# Three Helices against the Acidic Face of an RGS Domain

The target was an RGS domain-containing protein from Osteoglossocephalai, a large group of bony fishes. RGS domains are best known for speeding the shutdown of G protein signaling. The binder was a small protein of 91 residues built from three helices.

Target sequence: LHRSHWRVLKHRKGLSAFRSFLVSEYSEENIDFYLACEDYKSTKSSAEMAVKAQKIFEEFIQSDAPREVNIDQRTRDVTKSNLEQPTRTCFDIAQLRIYTLMEKDCYPRFLRSAANREHSSQKHTAALTLLLDCS

Starting design: EDPDRDARRAARRIYRRIRKIYQQLVEVEADSDDGSASEQEESLRQAEREIRQLRRAVRRHRFSRSDRRKLARRLDEAQDRIDIRLARIRR

Predicted starting complex, target first:
Amino acid sequence: LHRSHWRVLKHRKGLSAFRSFLVSEYSEENIDFYLACEDYKSTKSSAEMAVKAQKIFEEFIQSDAPREVNIDQRTRDVTKSNLEQPTRTCFDIAQLRIYTLMEKDCYPRFLRSAANREHSSQKHTAALTLLLDCS
Amino acid sequence: EDPDRDARRAARRIYRRIRKIYQQLVEVEADSDDGSASEQEESLRQAEREIRQLRRAVRRHRFSRSDRRKLARRLDEAQDRIDIRLARIRR
């Protein structure tokens, strides 16, 4: 399970601030994809899952997707193959890659950006909470 | 007037190239000490070459002062991470 990965995304104030930071770096598709994958995994109906899987793939994964996320071609190919019979886990590899990239790259910069006071002190506190929860 | 739209598209492409460098760095760091030091060094040197190309692209493009400063900091940080890893490999 991705429990440590989950903690940074459970705080609404922190999530909103982090997403705004990613918009300023032209990379908000990465967090939006992560959240879409979480919604996908909570979907109850198999028919609804199949619809959501196709939408996620077309928007974020396929080559030249309008909001293509930063994953390697091998991950893209595995994800495409998984969609022949969508399961609850079909995006797990791609989702983990995106989470790891954000955790190792974006989070440290987000904290420095918050320290430079582009956001209120409440958003600064949320950024520290996000970092602490990733441990 | 759509010069702002063209500038934003160019900025997004440059930021995307920087994120590919970080993706590569994350993969090197996530592979414990299992990989070949020679392969890790070559991957890091490839990232250095891309950083040099990106520095030139940032200078050539008419970014705002704020964006140029942000991009320079991103490239400096990536270079610092590469330097640390290379020093460990070259011991």
């Amino acid at each position: 399970l991705h429990r440590s990965h989950w903690r940074v995304l459970k705080h609404r104030k922190g999530l909103s601030a982090f997403r705004s930071f990613l918009v300023s770096e032209y990379s908000e598709e990465n967090i939006d994809f992560y959240l879409a994958c979480e919604d996908y995994k909570s979907t109850k109906s198999s028919a609804e899952m199949a619809v959501k899987a196709q939408k996620i793939f077309e928007e974020f994964i396929q080559s030249d997707a309008p909001r293509e996320v930063n994953i390697d071609q091998r991950t893209r190919d595995v994800t495409k193959s998984n969609l022949e019979q969508p399961t609850r886990t079909c995006f797990d590899i791609a989702q983990l890659r995106i989470y790891t990239l954000m955790e190792k790259d974006c989070y440290p910069r987000f904290l420095r950006s918050a320290a430079n006071r582009e956001h209120s002190s409440q958003k600064h506190t949320a950024a520290l909470t996000l970092l602490l929860d990733c441990s | 007037e759509d010069p702002d739209r063209d500038a934003r598209r160019a900025a997004r492409r440059i930021y995307r190239r920087i994120r590919k460098i970080y993706q590569q760095l994350v993969e090197v760091e996530a592979d414990s000490d299992d990989g070949s030091a020679s392969e890790q060094e070559e991957s890091l040197r490839q990232a250095e070459r891309e950083i040099r190309q990106l520095r030139r692209a940032v200078r050539r493009h008419r970014f705002s002062r704020s964006d140029r400063r942000k991009l320079a900091r991103r490239l400096d940080e990536a270079q610092d991470r590469i330097d640390i890893r290379l020093a460990r490999i070259r011991r």

Every structure described here was modelled, and every gain, loss or lack of change is a computed estimate, not a measurement.

The starting design met the target mainly through its helix 1, with help from helix 3. Three parts of the target formed the site: an acidic stretch from S24 to N30, a loop from E68 to D72, and a helix running from T100 to R109. Along binder helix 1, A11, R12 and Y15 lay against target Y26, and R12 also paired its charge with target E28 and E29. R16 and R19 reached target E29 as well. Further along, Q23 touched target I71, and V26 sat against target T100 and K104. From binder helix 3, R74 formed salt bridges with target E25 and D105, although it also lay close to the like-charged R109.

Each variant below was built on the template, meaning the best design so far, and was compared with it.

## E to F at position 41

Binder position 41 lies in helix 2. Its glutamate had no steady contact with the target, and this mutation exchanged an acidic side chain for a large aromatic one.

The predicted effect was neutral, and the template stayed as it was. F41 found no steady target contact either. The likely reason is simply distance: a side chain that does not reach the partner has little direct influence on binding.

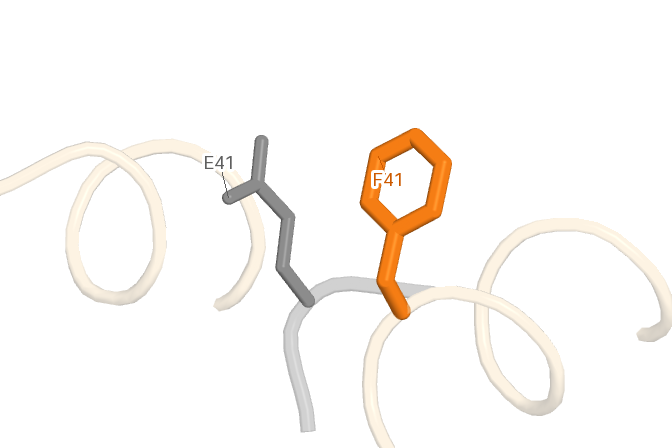
Close-up of E to F at binder position 41, with the old side chain in gray and the new one in orange; target residues would be blue, but none is close enough to be drawn. Here and below, any dashes link polar atoms that lie close in one sampled model; only those that persist from model to model count as bonds in the text.

## R to E at position 12 with R to K at position 74

Two mutations came together here. In helix 1, R12 lay against target Y26, hydrogen-bonded to its backbone, and formed salt bridges with target E28 and E29. In helix 3, R74 paired with target E25 and D105 and rested on R109. The first mutation reversed a charge, while the second kept it.

This variant is predicted to bind much worse, so the template was kept. The modelled placement was too uncertain for either new side chain's contacts to be read. A negative E12 would probably be repelled by target E28 and E29, but the pair does not show how much K74 contributed.

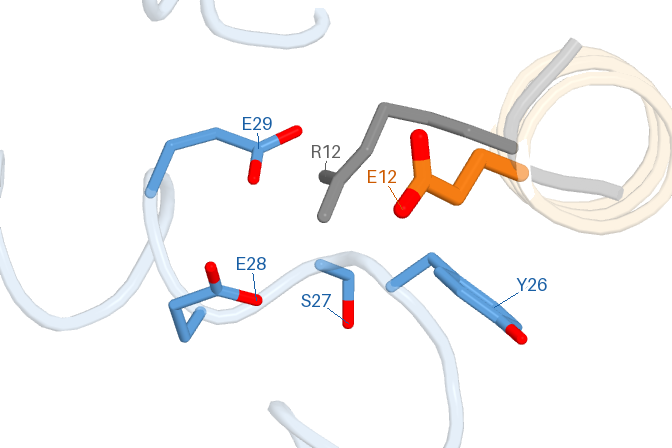
Close-up of R to E at binder position 12, with the variant laid onto the earlier design's pose, near target Y26, S27, E28 and E29.

## R to L at position 19 with D to Y at position 33

R19, in helix 1, was richly connected: its side chain hydrogen-bonded to the backbone of target E25 and Y26 and to N70, formed a salt bridge with E29, and lay against S27 and N70. D33, in the loop after that helix, had no steady target contact. The mutations put a nonpolar side chain at 19 and an aromatic one at 33.

The predicted effect was strongly positive, and both mutations entered the template. L19 now rested on target N70 and L101, and neighboring Q23 also reached L101, while R12 lost its salt bridge with E28. Y33 still made no steady contact. Nonpolar contact with L101 may have repaid the lost polar bonds, but the two mutations were not separated, so neither can claim the gain.

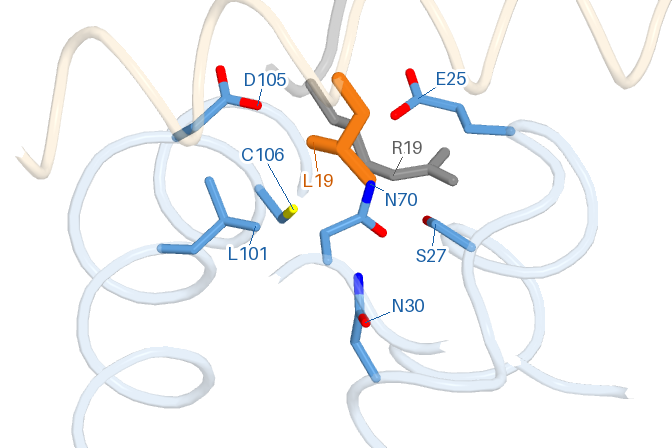
Close-up of R to L at binder position 19, near target E25, S27, N30, N70, L101, D105 and C106.

## R to L at position 12

In the updated template, R12 still lay against target Y26 and kept its salt bridge with E29. This mutation, made alone, replaced the long charged side chain with a nonpolar one.

The variant is predicted to bind much worse, and the template did not change. No reliable placement emerged, so L12's contacts cannot be described. Leucine carries no charge to pair with E29, which probably matters beside such an acidic stretch.

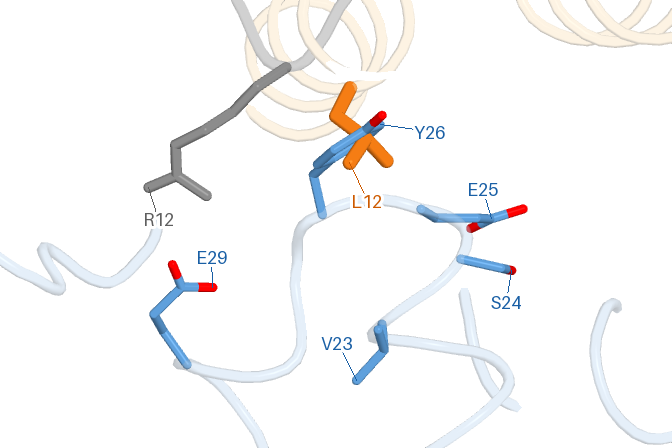
Close-up of R to L at binder position 12, with the variant laid onto the earlier design's pose, near target V23, S24, E25, Y26 and E29.

## Q to V at position 23

Q23 sat in the later half of helix 1, touching target N70, I71, D72 and L101. The mutation replaced its polar amide with a smaller, branched, nonpolar side chain.

The predicted effect was negligible, and the template was retained. V23 touched the same four target residues. Nearby, R16 gained contact with target Y26 and V26 lost contact with K104. Glutamine had made no hydrogen bond to the target here, which may be why losing its polar group cost so little.

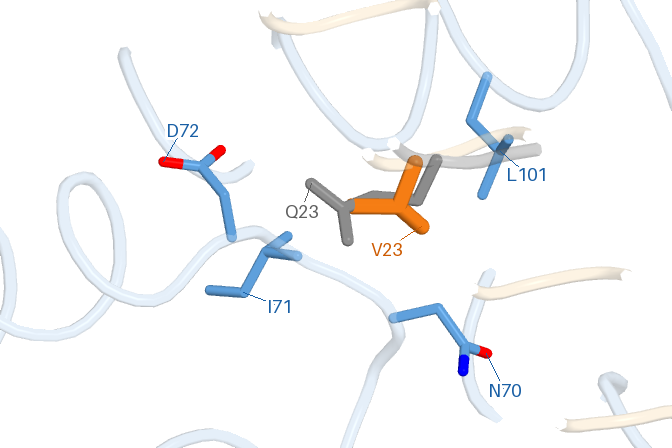
Close-up of Q to V at binder position 23, near target N70, I71, D72 and L101.

## Q to V at position 23 with R to Y at position 74

The same change at 23 was now joined by one in helix 3. R74 formed a salt bridge with target D105 and lay against R109, whose like charge was close by. Tyrosine offered an aromatic ring and a hydroxyl, but no positive charge.

This variant is predicted to bind much worse, leaving the template in place. Y74 hydrogen-bonded to target E25 and rested on E25 and R109, while binder R81 took up a salt bridge with D105. V23 kept only L101, and E27 lost contact with D72. Since V23 alone had been neutral, suspicion falls on Y74, perhaps because it cannot pair its charge with D105, though the combination itself may be to blame.

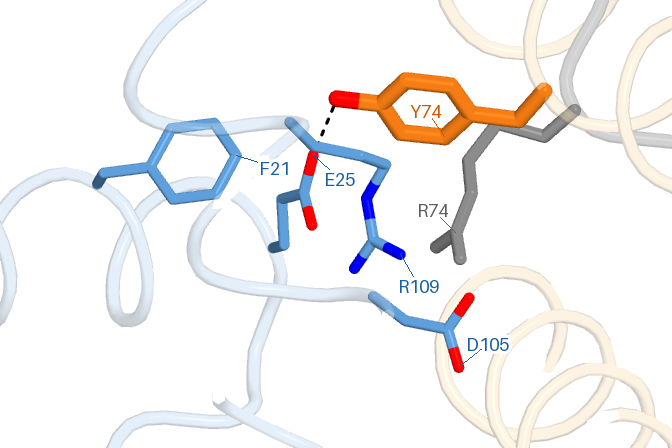
Close-up of R to Y at binder position 74, near target F21, E25, D105 and R109.

## Y to A at position 15

Y15, near the middle of helix 1, lay against target E25 and Y26. This single mutation cut the aromatic side chain back to a methyl group.

The predicted effect was strongly negative, and the template stood. A15 still touched Y26 but no longer E25. Some contacts appeared elsewhere, including a salt bridge from R12 to E28, but R74 lost its salt bridge with D105 and Q23 its contact with L101. The small alanine probably left too little surface to cover this part of the target.

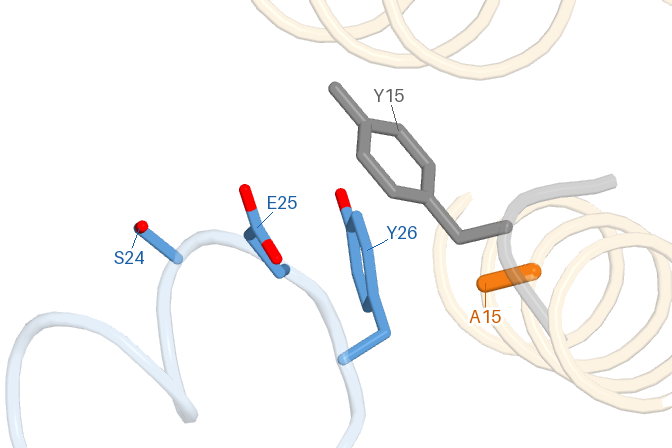
Close-up of Y to A at binder position 15, near target S24, E25 and Y26.

## Y to M at position 15 with R to S at position 16

These neighbors in helix 1 changed together. Y15 covered target E25 and Y26, while R16 formed a salt bridge with E29 and hydrogen-bonded to the backbone of Y26 and E68. Methionine is long and nonpolar; serine is short and uncharged.

The variant is predicted to bind much worse, and neither mutation was kept. M15 still met E25 and Y26. S16 hydrogen-bonded to target N70 through both its backbone and its side chain, but lost the salt bridge with E29. That missing charge pair is a plausible cause, although the loss of the aromatic ring at 15 cannot be ruled out.

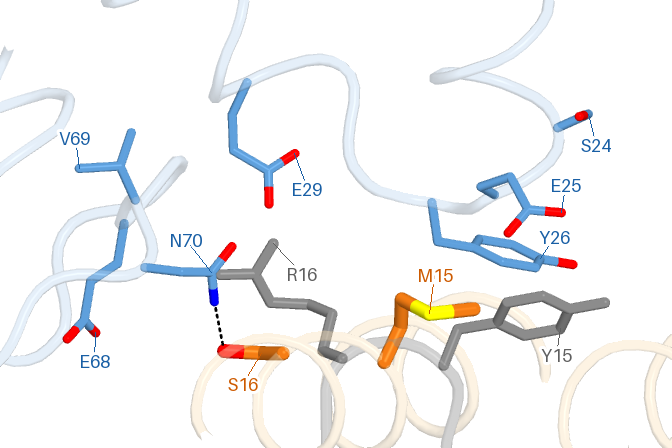
Close-up of Y to M at binder position 15 and R to S at position 16, near target S24, E25, Y26, E29, E68, V69 and N70.

## V to I at position 26

V26, toward the end of helix 1, touched target T100 and K104. Isoleucine has the same branched, nonpolar character with one more carbon.

This variant is predicted to bind better, a plain gain, and I26 joined the template. The new side chain lay against target L101 and K104, giving up T100. Because the mutation was made alone, the improvement belongs to it. The extra carbon probably gave more nonpolar surface to share with L101.

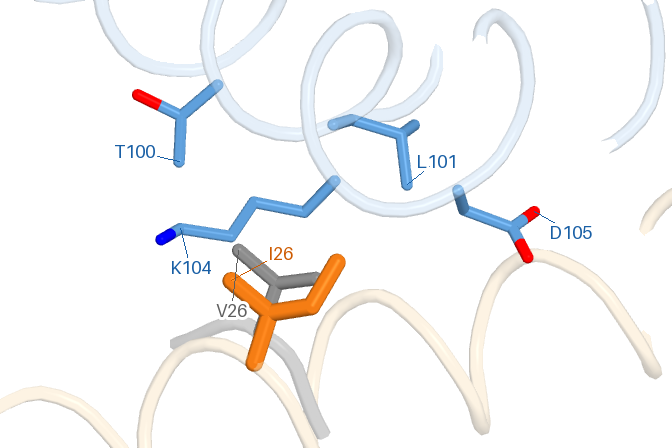
Close-up of V to I at binder position 26, near target T100, L101, K104 and D105.

## A to L at position 11 with R to K at position 16

A11, near the start of helix 1, touched target Y26. R16 held a salt bridge with target E29 and a hydrogen bond to the backbone of E68. One mutation added bulk, and the other swapped one positive side chain for another.

The predicted effect was strongly negative, so the template remained. L11 still touched Y26, and K16 kept both of R16's bonds while its backbone added a hydrogen bond to N70. Elsewhere, Q23 lost I71, and the salt bridge to E25 passed from K70 to R74. The contacts do not explain so large a drop; leucine's greater size is one possibility.

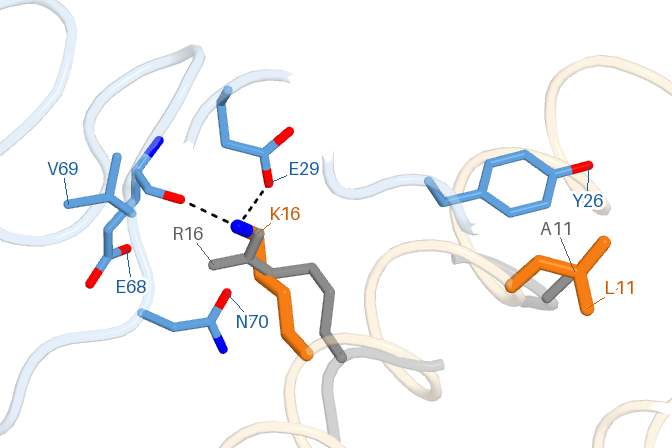
Close-up of A to L at binder position 11 and R to K at position 16, near target Y26, E29, E68, V69 and N70.

## K to R at position 70 with R to Y at position 74

Both positions lie in helix 3. K70 formed a salt bridge with target E25, and R74 one with D105 while resting on R109. The change at 70 kept the positive charge; the change at 74 removed it.

The variant is predicted to bind much worse, and the template was unaltered. R70 turned from E25 to S24, hydrogen-bonding to its side chain and backbone. Y74 hydrogen-bonded to E25 and lay against E25 and R109, while E77 gained a salt bridge with R112. The lost charge pair with D105 again offers a likely reason, but the two mutations remained entangled.

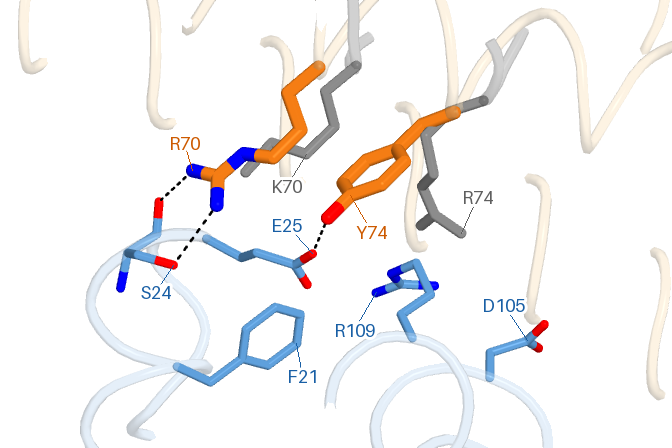
Close-up of K to R at binder position 70 and R to Y at position 74, near target F21, S24, E25, D105 and R109.

## Y to R at position 15 with Q to A at position 23

Y15 lay against target E25 and Y26, and Q23 against I71. Arginine brought a positive charge near acidic E25, and alanine shortened the side chain at 23.

This variant is predicted to bind much worse, and neither mutation was adopted. R15 touched only Y26 and formed no salt bridge with E25. A23 met L101 instead of I71, A11 lost Y26, and K70 lost its salt bridge with E25. Arginine lacks tyrosine's aromatic ring, which may be what Y26 missed, but the share owed to A23 is unknown.

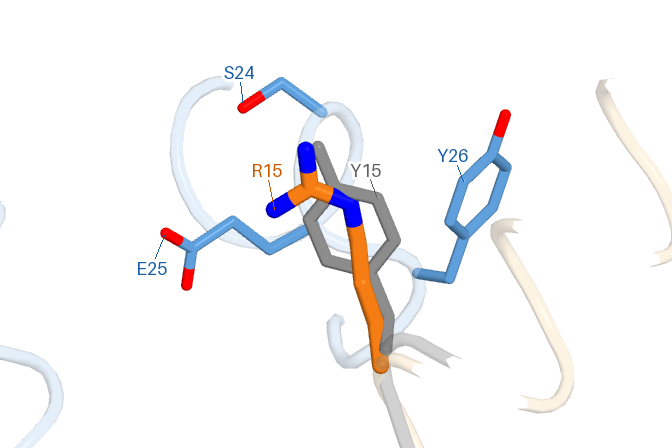
Close-up of Y to R at binder position 15, near target S24, E25 and Y26.

## R to K at position 16

Here the change at 16 was made alone. R16 paired with target E29 and hydrogen-bonded to the backbone of E68.

The predicted effect was neutral, and the template kept its arginine. K16 preserved both interactions and added a side-chain hydrogen bond to N70. A positive charge seems to be the main need here, and either residue supplies it. This result also shifts suspicion for the earlier paired loss toward L11, or toward the pairing.

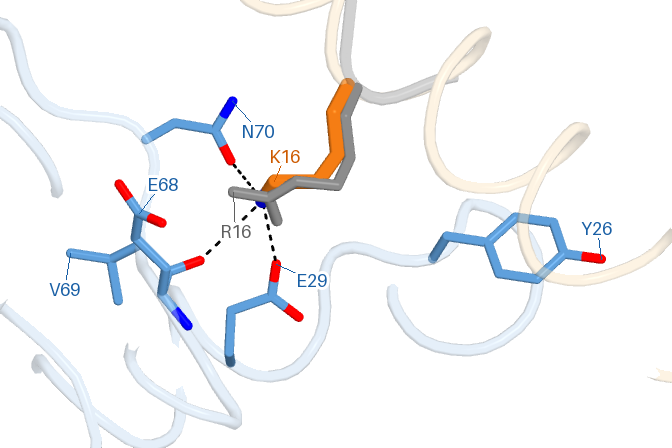
Close-up of R to K at binder position 16, near target Y26, E29, E68, V69 and N70.

## K to R at position 70

K70 formed a salt bridge with target E25. Arginine, tested here alone, retained the charge on a larger head group.

The variant is predicted to bind about as well as the template, which was left as it was. R70 made the same salt bridge, so the preserved charge probably accounts for the result. It also makes Y74 the likelier source of the loss when these two positions changed together.

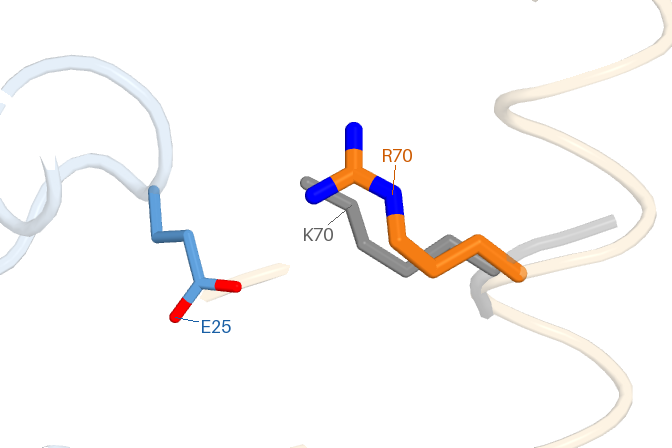
Close-up of K to R at binder position 70, near target E25.

## Y to L at position 15 with R to W at position 74

Y15 covered target E25 and Y26, while R74 paired with D105 and lay against R109. The mutations replaced an aromatic side chain with a nonpolar, nonaromatic one, and a charged side chain with a large aromatic one.

The predicted effect was strongly negative, and the template carried on unchanged. The modelled placement was not dependable enough to assign contacts to L15 or W74. Tryptophan cannot form the salt bridge with D105, a likely handicap, but the contribution of L15 cannot be separated.

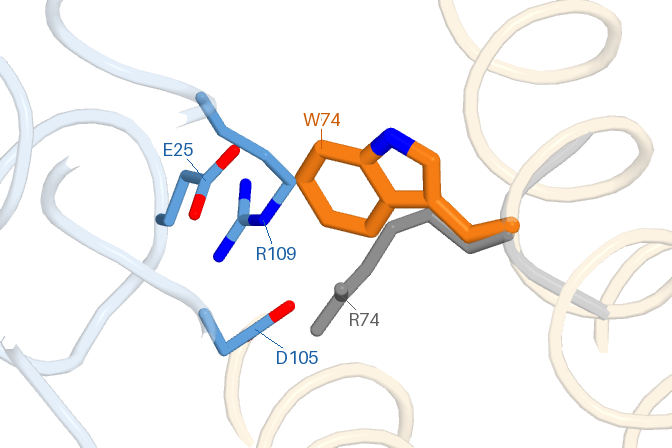
Close-up of R to W at binder position 74, with the variant laid onto the earlier design's pose, near target E25, D105 and R109.

## A to Y at position 11 with Y to Q at position 15

A11 touched target Y26, and Y15 lay against E25 and Y26. Together the mutations moved the aromatic side chain one helical turn earlier and left a polar one at 15.

This variant is predicted to bind much worse, and the template was preserved. Y11 did reach E25 and Y26, but Q15 made only marginal contact with E25 and R109. Q23 lost I71 and K70 lost E25, despite new contacts from R8 to Y26 and R12 to E28. An aromatic ring at 11 apparently did not replace one at 15, though which mutation did more harm is unresolved.

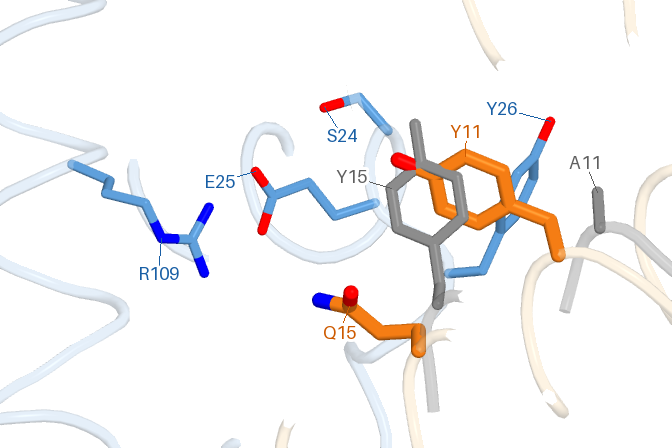
Close-up of A to Y at binder position 11 and Y to Q at position 15, near target S24, E25, Y26 and R109.

## L to R at position 19

L19 rested on target N70 and L101. This mutation restored the original arginine while leaving Y33 and I26 in place.

The predicted effect was neutral, and the template kept leucine. R19 regained its side-chain hydrogen bonds to the backbone of E25 and Y26 and to N70, its salt bridge with E29, and its contact with S27. Polar bonds and nonpolar contact thus seem to balance at this position. The earlier large gain therefore cannot be confidently assigned to L19, and Y33's lack of contact leaves it unexplained.

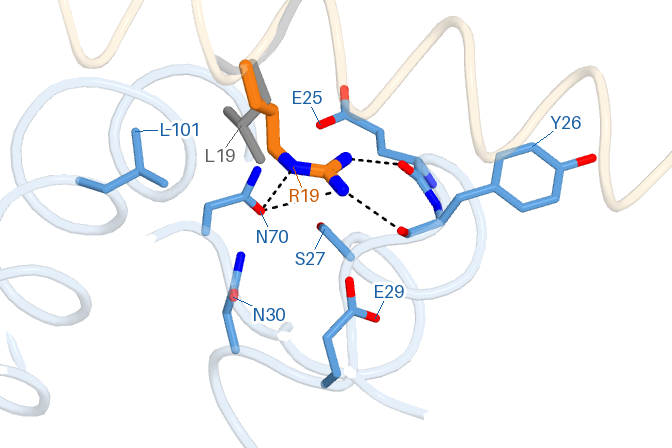
Close-up of L to R at binder position 19, near target E25, Y26, S27, E29, N30, N70 and L101.

## R to Y at position 12 with R to K at position 74

R12 lay against target Y26 and paired with E29; R74 paired with D105 and lay against R109. Tyrosine removed the charge at 12, while lysine preserved it at 74.

The variant is predicted to bind much worse, and the template stood. Its placement was too uncertain to show what Y12 or K74 touched. Tyrosine cannot form R12's salt bridge with E29, which fits the loss seen with leucine alone, but K74 may also have contributed.

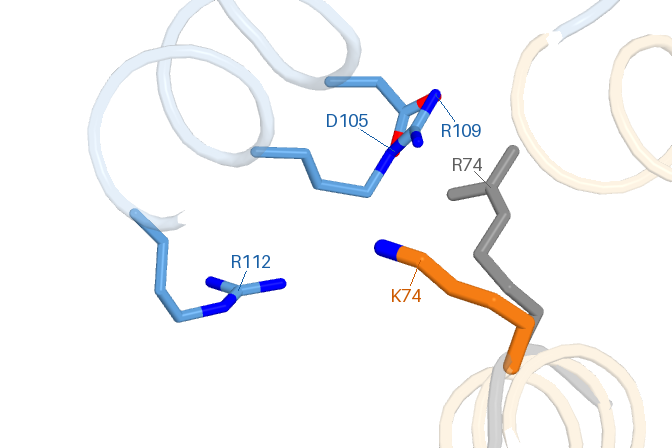
Close-up of R to K at binder position 74, with the variant laid onto the earlier design's pose, near target D105, R109 and R112.

## The final design

The best design carried three mutations relative to the start: R to L at position 19, D to Y at position 33, and V to I at position 26. It is predicted to bind much better than the starting design, with a confidently modelled interface.

Final design: EDPDRDARRAARRIYRRILKIYQQLIEVEADSYDGSASEQEESLRQAEREIRQLRRAVRRHRFSRSDRRKLARRLDEAQDRIDIRLARIRR

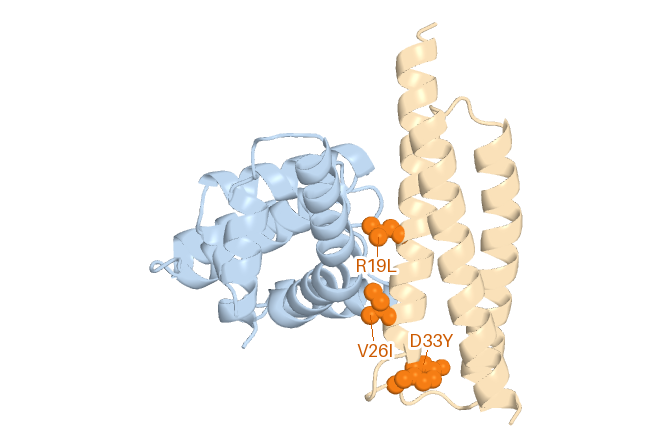
The whole final complex, with the target in pale blue, the binder in pale orange, and the side chains that differ from the start shown as orange spheres.

## What this target wants from a binder

The predictions favor a positively charged helix 1 set against the target's acidic stretch. Position 12 should stay arginine, able to touch Y26 and pair with E29: leucine alone was costly, and glutamate and tyrosine failed in pairs. Position 16 needs a positive charge, which lysine supplied as well as arginine, while serine appeared only in a losing pair.

Position 15 favors tyrosine against E25 and Y26. Alanine alone did badly, and methionine, arginine, leucine and glutamine all appeared in losing pairs. Position 11 is best kept small, since leucine and tyrosine there both accompanied losses, though never alone.

Toward the L101 side, nonpolar surface helps. Isoleucine at 26 was the one gain traced to a single mutation. Position 23 accepted glutamine or valine, and position 19 accepted leucine or arginine.

On helix 3, position 70 needs a positive charge for E25, and lysine and arginine served equally. Arginine at 74, facing D105, is the safer choice: tyrosine, tryptophan and lysine all came with losses, but none was tested alone, and lysine always accompanied a change at 12. Position 41, far from the target, offers little leverage, and the value of tyrosine at 33 remains open.